Mutations at the interface between a minibinder and an Fe2OG dioxygenase domain-containing protein

An aspartate in a loop, close in sequence to a tryptophan, marks the site considered here on an Fe2OG dioxygenase domain-containing protein. All structures are models, so every effect on binding is a prediction and not a measurement.

Target sequence: MNYGLFYKQVSFNRQSMQVVNTALSGNNFKWEDGKLFDQDKKEAKRKSKIAWVRDEQLYLLLLRMVKSINRDAGWNLNIGGIEPVQYGLYDVGGTYSWHVDQHPRPVRGNVRKISMSLFLNDDYEGGEFDLELYSPAEKIRYKTFKLKPGSAIFFQADQWHRVRPVTSGVRKSVVAWFYGPPYV

Starting minibinder, 72 residues: EIFIGFSILRRLADPNLTPEERREVKREARARVRWQAEQRYGDDPERVERIMRQLNGVLRNFNGRLRFYRLV

Backbone model:
Amino acid sequence: MNYGLFYKQVSFNRQSMQVVNTALSGNNFKWEDGKLFDQDKKEAKRKSKIAWVRDEQLYLLLLRMVKSINRDAGWNLNIGGIEPVQYGLYDVGGTYSWHVDQHPRPVRGNVRKISMSLFLNDDYEGGEFDLELYSPAEKIRYKTFKLKPGSAIFFQADQWHRVRPVTSGVRKSVVAWFYGPPYV
Amino acid sequence: EIFIGFSILRRLADPNLTPEERREVKREARARVRWQAEQRYGDDPERVERIMRQLNGVLRNFNGRLRFYRLV
Repeated sequence: MNYGLFYKQVSFNRQSMQVVNTALSGNNFKWEDGKLFDQDKKEAKRKSKIAWVRDEQLYLLLLRMVKSINRDAGWNLNIGGIEPVQYGLYDVGGTYSWHVDQHPRPVRGNVRKISMSLFLNDDYEGGEFDLELYSPAEKIRYKTFKLKPGSAIFFQADQWHRVRPVTSGVRKSVVAWFYGPPYV
Repeated sequence: EIFIGFSILRRLADPNLTPEERREVKREARARVRWQAEQRYGDDPERVERIMRQLNGVLRNFNGRLRFYRLV
């Protein structure tokens, strides 16, 4: 089949994590509440603090990675750019219910196509990342991840995922979205 | 709202699918959409079934063109 993998898990090497940590070392982040895009879900919930990271070296790193992953996962999508990177904090009670990152219509002519979630720490409880898989044989339609710091999951932006409620500590993540023109 | 993911549509658009593989992809699409509809609208079974009827229409009429299909 030519539809590719459901996801690609990667480990950032030391040099890549240095780029990430440098981008996150700024002391002037504007922390905001995370927002819901799709408002027609009655039980939709998002509780997190986020900051937008605008760092050229981080963008270049992530764009190089996604080019390689897009090919290796067999997705072969037309990717034209990256959105500002999101630095996220989930305190106790923090969560993000089942959602997709892809918007129902193009935004300024662009469609989110690939998402990345990078785990920055593991000293928390709860906060598992669940990603929907499309397998006819699966009794459970999703896979659960709680990865060590420096591990990331790349997946297609139309895949359902969630962050389960954090019950202890603070979950820290970096999220990126890669966009391109509408599918042909 | 719920939509059919492009990753599923790309699989259905594969011209090399056997009839059995095509049935398998459609069965997966139905299972996925039902599960998500029940997670979101499980307290409204009429809405879940409406979403499933819309999906079955899309799958029956799918002609290989990748586009957005909204299920409400």

Each design is made from and compared with the reference, the best design so far, which is initially the starting sequence.

Proline in place of Gly5 is computed to be strongly favorable. The starting binder cannot be placed reliably on the target, whereas this design docks with Pro5, in the loop before helix 1, against target Asp158. Proline restricts a backbone that glycine leaves flexible, which may set up the start of the helix for binding. This design becomes the reference.

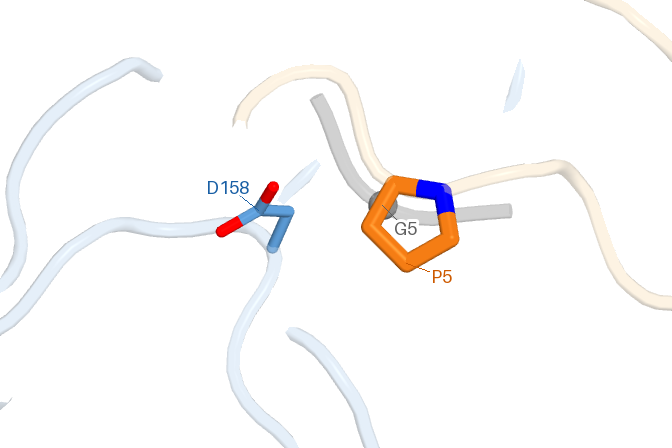
Proline in place of Gly5 beside target Asp158, with the old residue in gray, the new one in orange and the target in blue. Only one of the repeated predictions is pictured each time, with dashes for its possible hydrogen bonds; the text follows the consensus of the predictions, so the two can differ.

Valine in place of Phe68 is computed to be strongly unfavorable. In the binder's C-terminal loop, the phenylalanine ring lies on target Pro104, Arg105, Pro106 and Val111. Valine is probably too short to cover this largely nonpolar patch, and the design has no dependable binding mode.

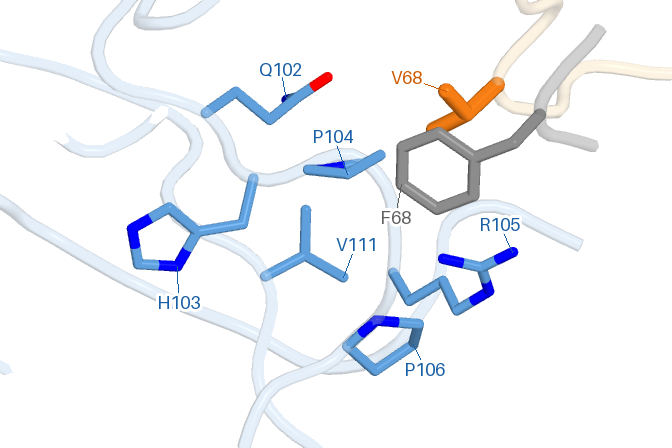
Valine in place of Phe68, with target Pro104, Arg105, Pro106 and Val111.

With alanine in place of Arg40, the computed effect is also very unfavorable. From helix 2, the arginine forms a salt bridge with target Asp38 and rests against target Trp160. Alanine offers neither the charge nor the reach, and the binder's position becomes uncertain.

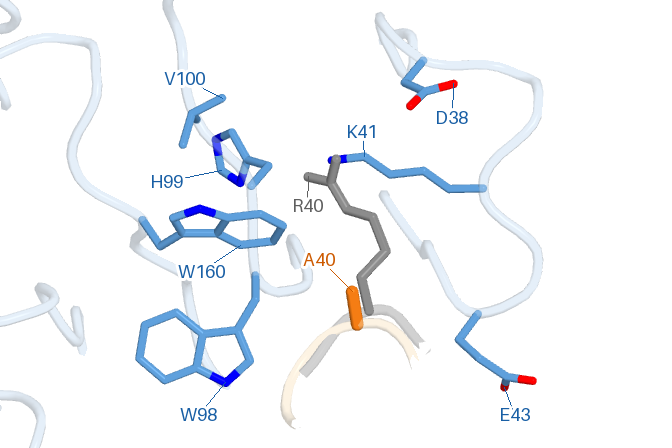
Alanine in place of Arg40, with target Asp38, Trp98 and Trp160.

Threonine in place of Ser7 is computed to be favorable. The serine, in helix 1, hydrogen-bonds to target Asp158 through both backbone and side chain. Threonine keeps these bonds and adds packing against target Tyr134, Gln156 and Asp158, suggesting that its methyl group fills spare room. Although binder Asp43 now lies near the like-charged target Glu43, the mutation is carried forward.

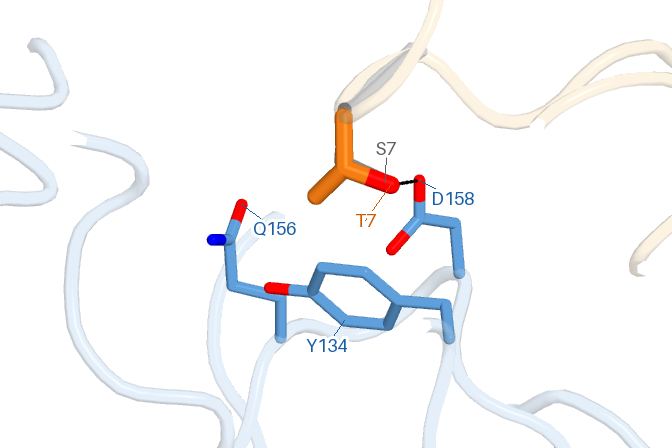
Threonine in place of Ser7, with target Tyr134, Gln156 and Asp158.

Glutamine in place of Phe3 is computed to be unfavorable. In the N-terminal loop, the ring contacts target Val100, Gln102 and Pro104. Glutamine trades this packing for a hydrogen bond to Gln102, apparently a poor exchange in this background.

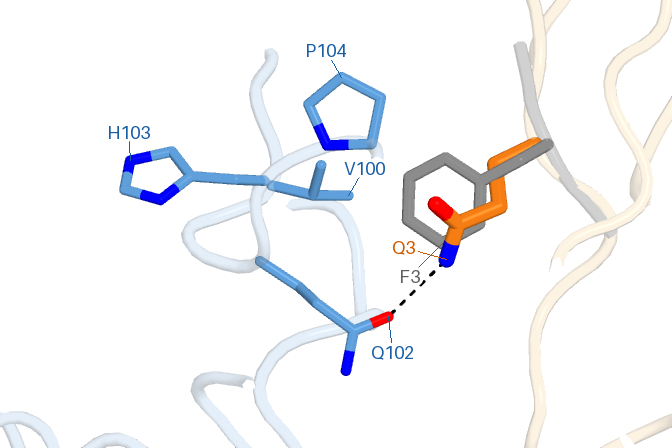
Glutamine in place of Phe3, with target Val100, Gln102 and Pro104.

Together, aspartate in place of Glu1 and proline in place of Gln39 are computed to be strongly unfavorable. Glu1 only grazes the target, while Gln39 lies against target Trp98 and Trp160. The design yields no reliable complex. Proline could distort helix 2, but neither mutation is tested alone.

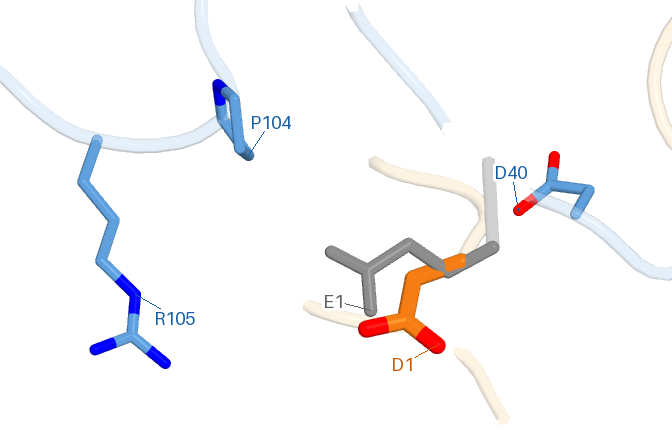
Aspartate in place of Glu1, with target Asp40, Pro104 and Arg105.

For isoleucine in place of Arg32, the computed effect is unfavorable. This helix 2 arginine forms a salt bridge with target Glu132, hydrogen-bonds to the backbone of target Asp158 and leans on target Tyr134. Isoleucine keeps only the tyrosine contact, and binder Trp35 loses touch with target Trp160. New contacts from binder Pro5, Phe6 and Thr7 do not appear to compensate.

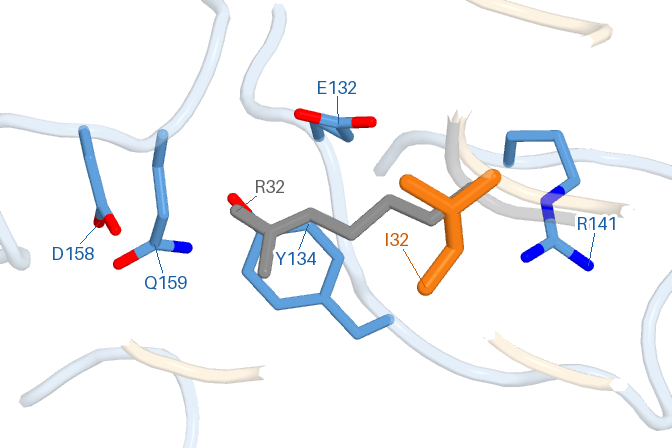
Isoleucine in place of Arg32, with target Glu132, Tyr134 and Asp158.

Methionine in place of Glu1, with glutamine in place of Glu28, is computed to be favorable. The methionine settles against target Pro104, which the glutamate hardly reaches, while position 28 in helix 2 stays against target Pro136. Binder Arg40 gains a hydrogen bond to the backbone of target Trp98. Added packing or reduced negative charge near an acidic site could each contribute, and both mutations enter the reference.

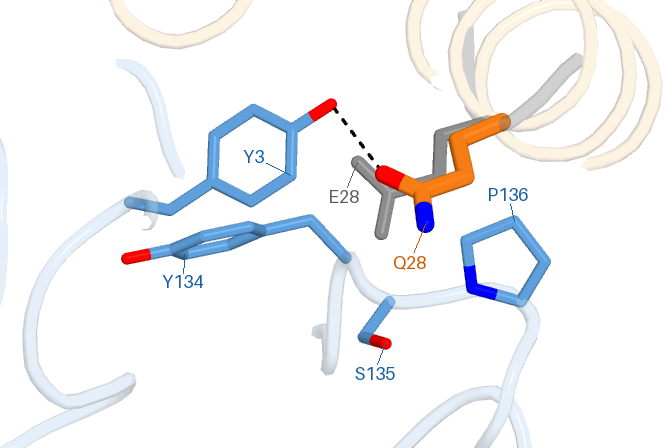
Glutamine in place of Glu28, with target Tyr134, Ser135 and Pro136.

The pairing of serine in place of Arg11 and lysine in place of Arg40 is computed to be strongly unfavorable. Arg11, in helix 1, hydrogen-bonds to the backbone of target Met1 and lies along target Asn2 and Tyr3, all of which serine merely brushes. Lysine still meets target Trp160 but lacks the bond to target Trp98 and the salt bridge, which in this reference is with target Asp40. Either mutation could account for the decline.

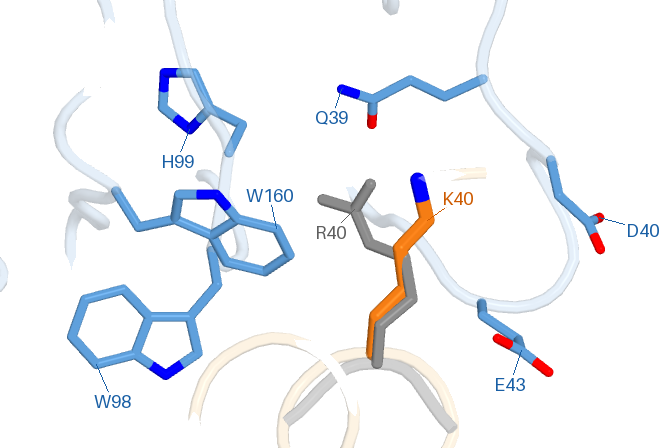
Lysine in place of Arg40, with target Asp40, Trp98 and Trp160.

Glutamine in place of Arg10 is computed to be unfavorable by a wide margin. From helix 1, the arginine hydrogen-bonds to the backbone of target Trp75 and contacts target Leu77 and Tyr183. Glutamine retains only Tyr183, probably because it is too short for the rest. Binder Met1, Phe3 and Thr7 also lose some packing, and a new salt bridge from binder Arg32 to target Asp158 does not rescue the design.

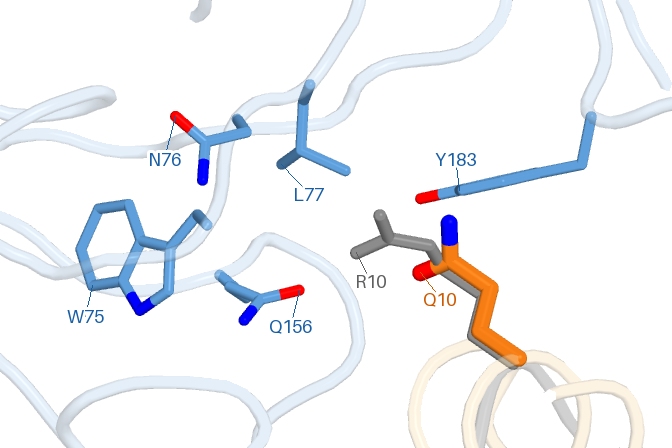
Glutamine in place of Arg10, with target Trp75, Leu77 and Tyr183.

Aspartate in place of Trp35 has a strongly unfavorable computed effect. The indole projects from helix 2 against target Trp98, Glu132, Arg141 and Trp160. Aspartate removes that broad surface and would put a negative charge near Glu132, which may explain why no well-defined complex emerges.

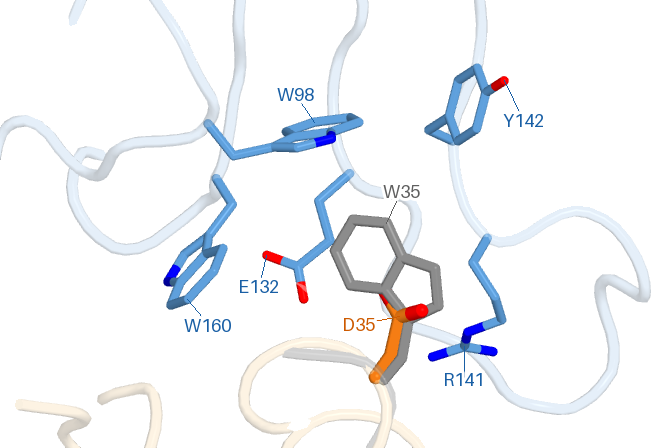
Aspartate in place of Trp35, overlaid on the reference pose, with target Trp98, Glu132, Arg141 and Trp160.

Asparagine in place of Phe6, combined with valine in place of Gln36, is computed to be strongly unfavorable. Binder Phe6 rests on target Tyr183 and bonds through its backbone to target Asp158. Gln36 hydrogen-bonds to target Glu132 and contacts target Trp160. With an aromatic ring gone from helix 1 and an amide from helix 2, the binder has no reliable placement, and the effects cannot be separated.

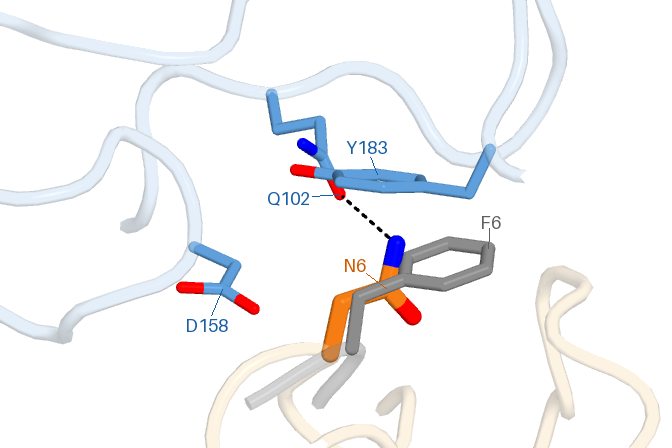
Asparagine in place of Phe6, with target Gln102, Asp158 and Tyr183.

Tyrosine in place of Phe3 and glycine in place of Ala31 are jointly computed to be unfavorable. Tyrosine keeps the packing against target Gln102 and Pro104 and adds a hydrogen bond to Gln102, but gives up target Val100 and His103. Binder Thr7 loses its side-chain bond and packing with target Asp158. Position 31 scarcely meets target Arg141 in either form, though glycine may destabilize helix 2.

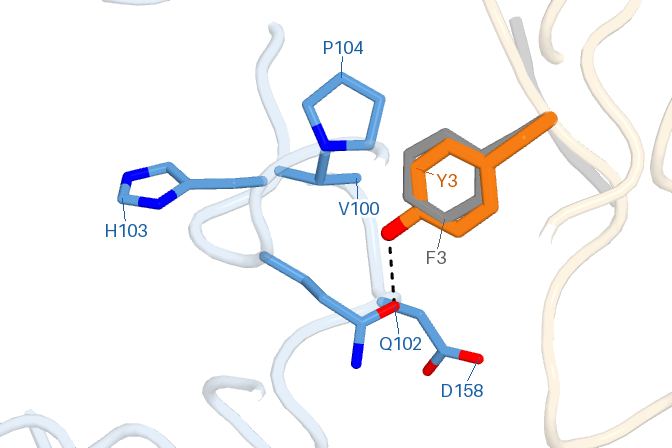
Tyrosine in place of Phe3, with target Val100, Gln102, His103 and Pro104.

With phenylalanine in place of both Arg11 and Tyr41, the result is computed to be very unfavorable. Phenylalanine cannot reproduce the arginine's hydrogen bond to the backbone of target Met1. In helix 2, the other mutation removes the hydroxyl from a ring lying against target Glu43. The modeled complex is too uncertain to show which matters more.

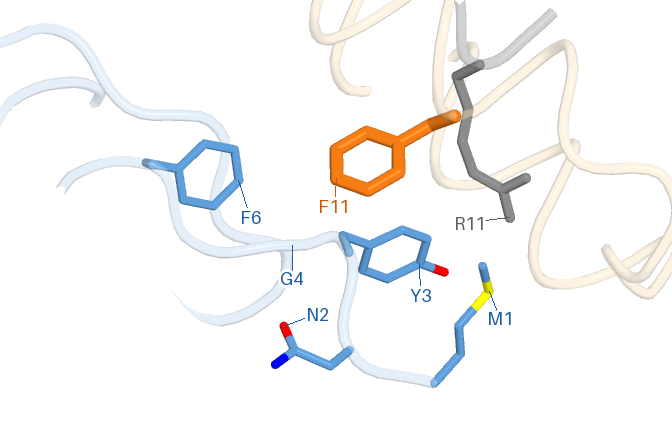
Phenylalanine in place of Arg11, with target Met1, Asn2 and Tyr3.

Lysine in place of Arg40, this time with valine in place of Phe68, is computed to be strongly unfavorable. Lysine forms salt bridges with target Asp38 and Asp40 and stays against Trp160, but again misses the Trp98 backbone. Valine touches only target Pro104, and binder Met1 and Phe3 lose packing. Because valine alone is very unfavorable in an earlier design, the cost of lysine remains unresolved.

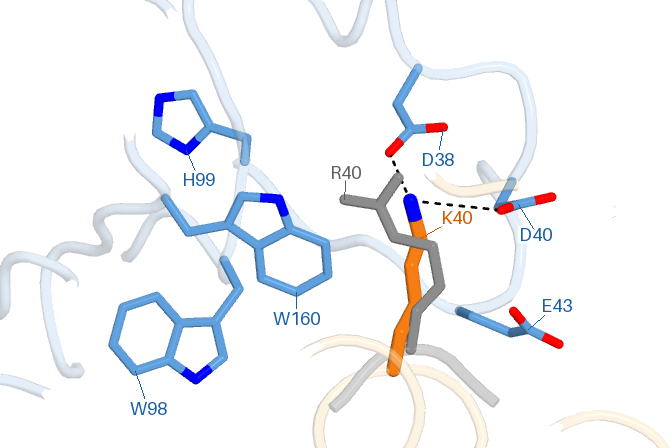
Lysine in place of Arg40, with target Asp38, Asp40, Trp98 and Trp160.

Glutamine in place of Phe3, now with arginine in place of Val72, is computed to be favorable. Gln3 gives up target Val100 and His103 but hydrogen-bonds to Gln102 and, unlike before, stays against Pro104. Binder Phe6 gains packing with target Gln102, and binder Arg70 with target Pro104. Neither residue at the C-terminal position 72 touches the target consistently, so the contacts do not fully explain the gain. Since glutamine alone is unfavorable in an earlier reference, the benefit may depend on Arg72 or on the changed background. Both mutations are kept.

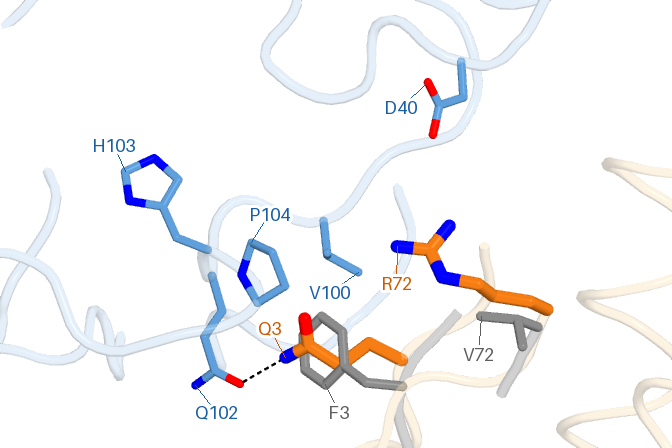
Glutamine in place of Phe3 and arginine in place of Val72, with target Val100, Gln102, His103 and Pro104.

This last design is the best overall, and its predicted binding is far more favorable than that of the start, with a confidently modeled interface. Its new residues are Met1, Gln3, Pro5, Thr7, Gln28 and Arg72.

Final sequence: MIQIPFTILRRLADPNLTPEERREVKRQARARVRWQAEQRYGDDPERVERIMRQLNGVLRNFNGRLRFYRLR

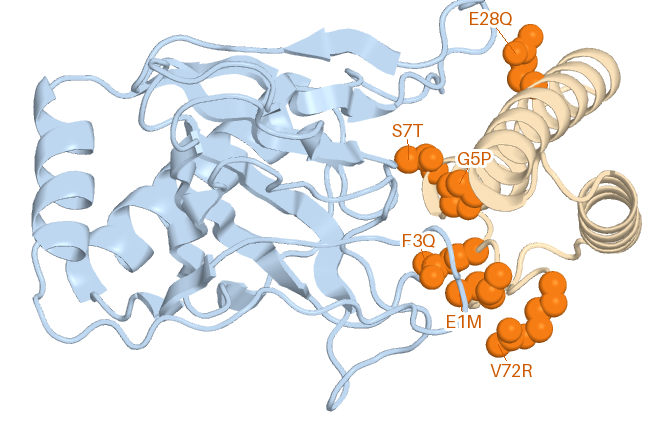
The final complex, with the target in pale blue, the binder in pale orange and side chains that differ from the start as orange spheres.

The predictions favor a binder that meets target Asp158 with proline at position 5 and threonine at position 7. They favor large aromatic side chains at position 35, against target Trp98 and Trp160, and at position 68, over target Pro104 and Pro106. Arginine, with its reach, charge and hydrogen bonding, is preferred at position 10 for the target's Trp75 backbone, at 32 for target Glu132, and at 40 near target Trp98, Trp160 and the neighboring acidic loop. Paired mutations give less direct support for keeping binder Phe6, Arg11, Gln36 and Gln39, and for adopting Met1 with Gln28, while the preference at position 3 depends on context. The predictions argue against shrinking the aromatic anchors, shortening the interface arginines and, more tentatively, putting proline or glycine into helix 2.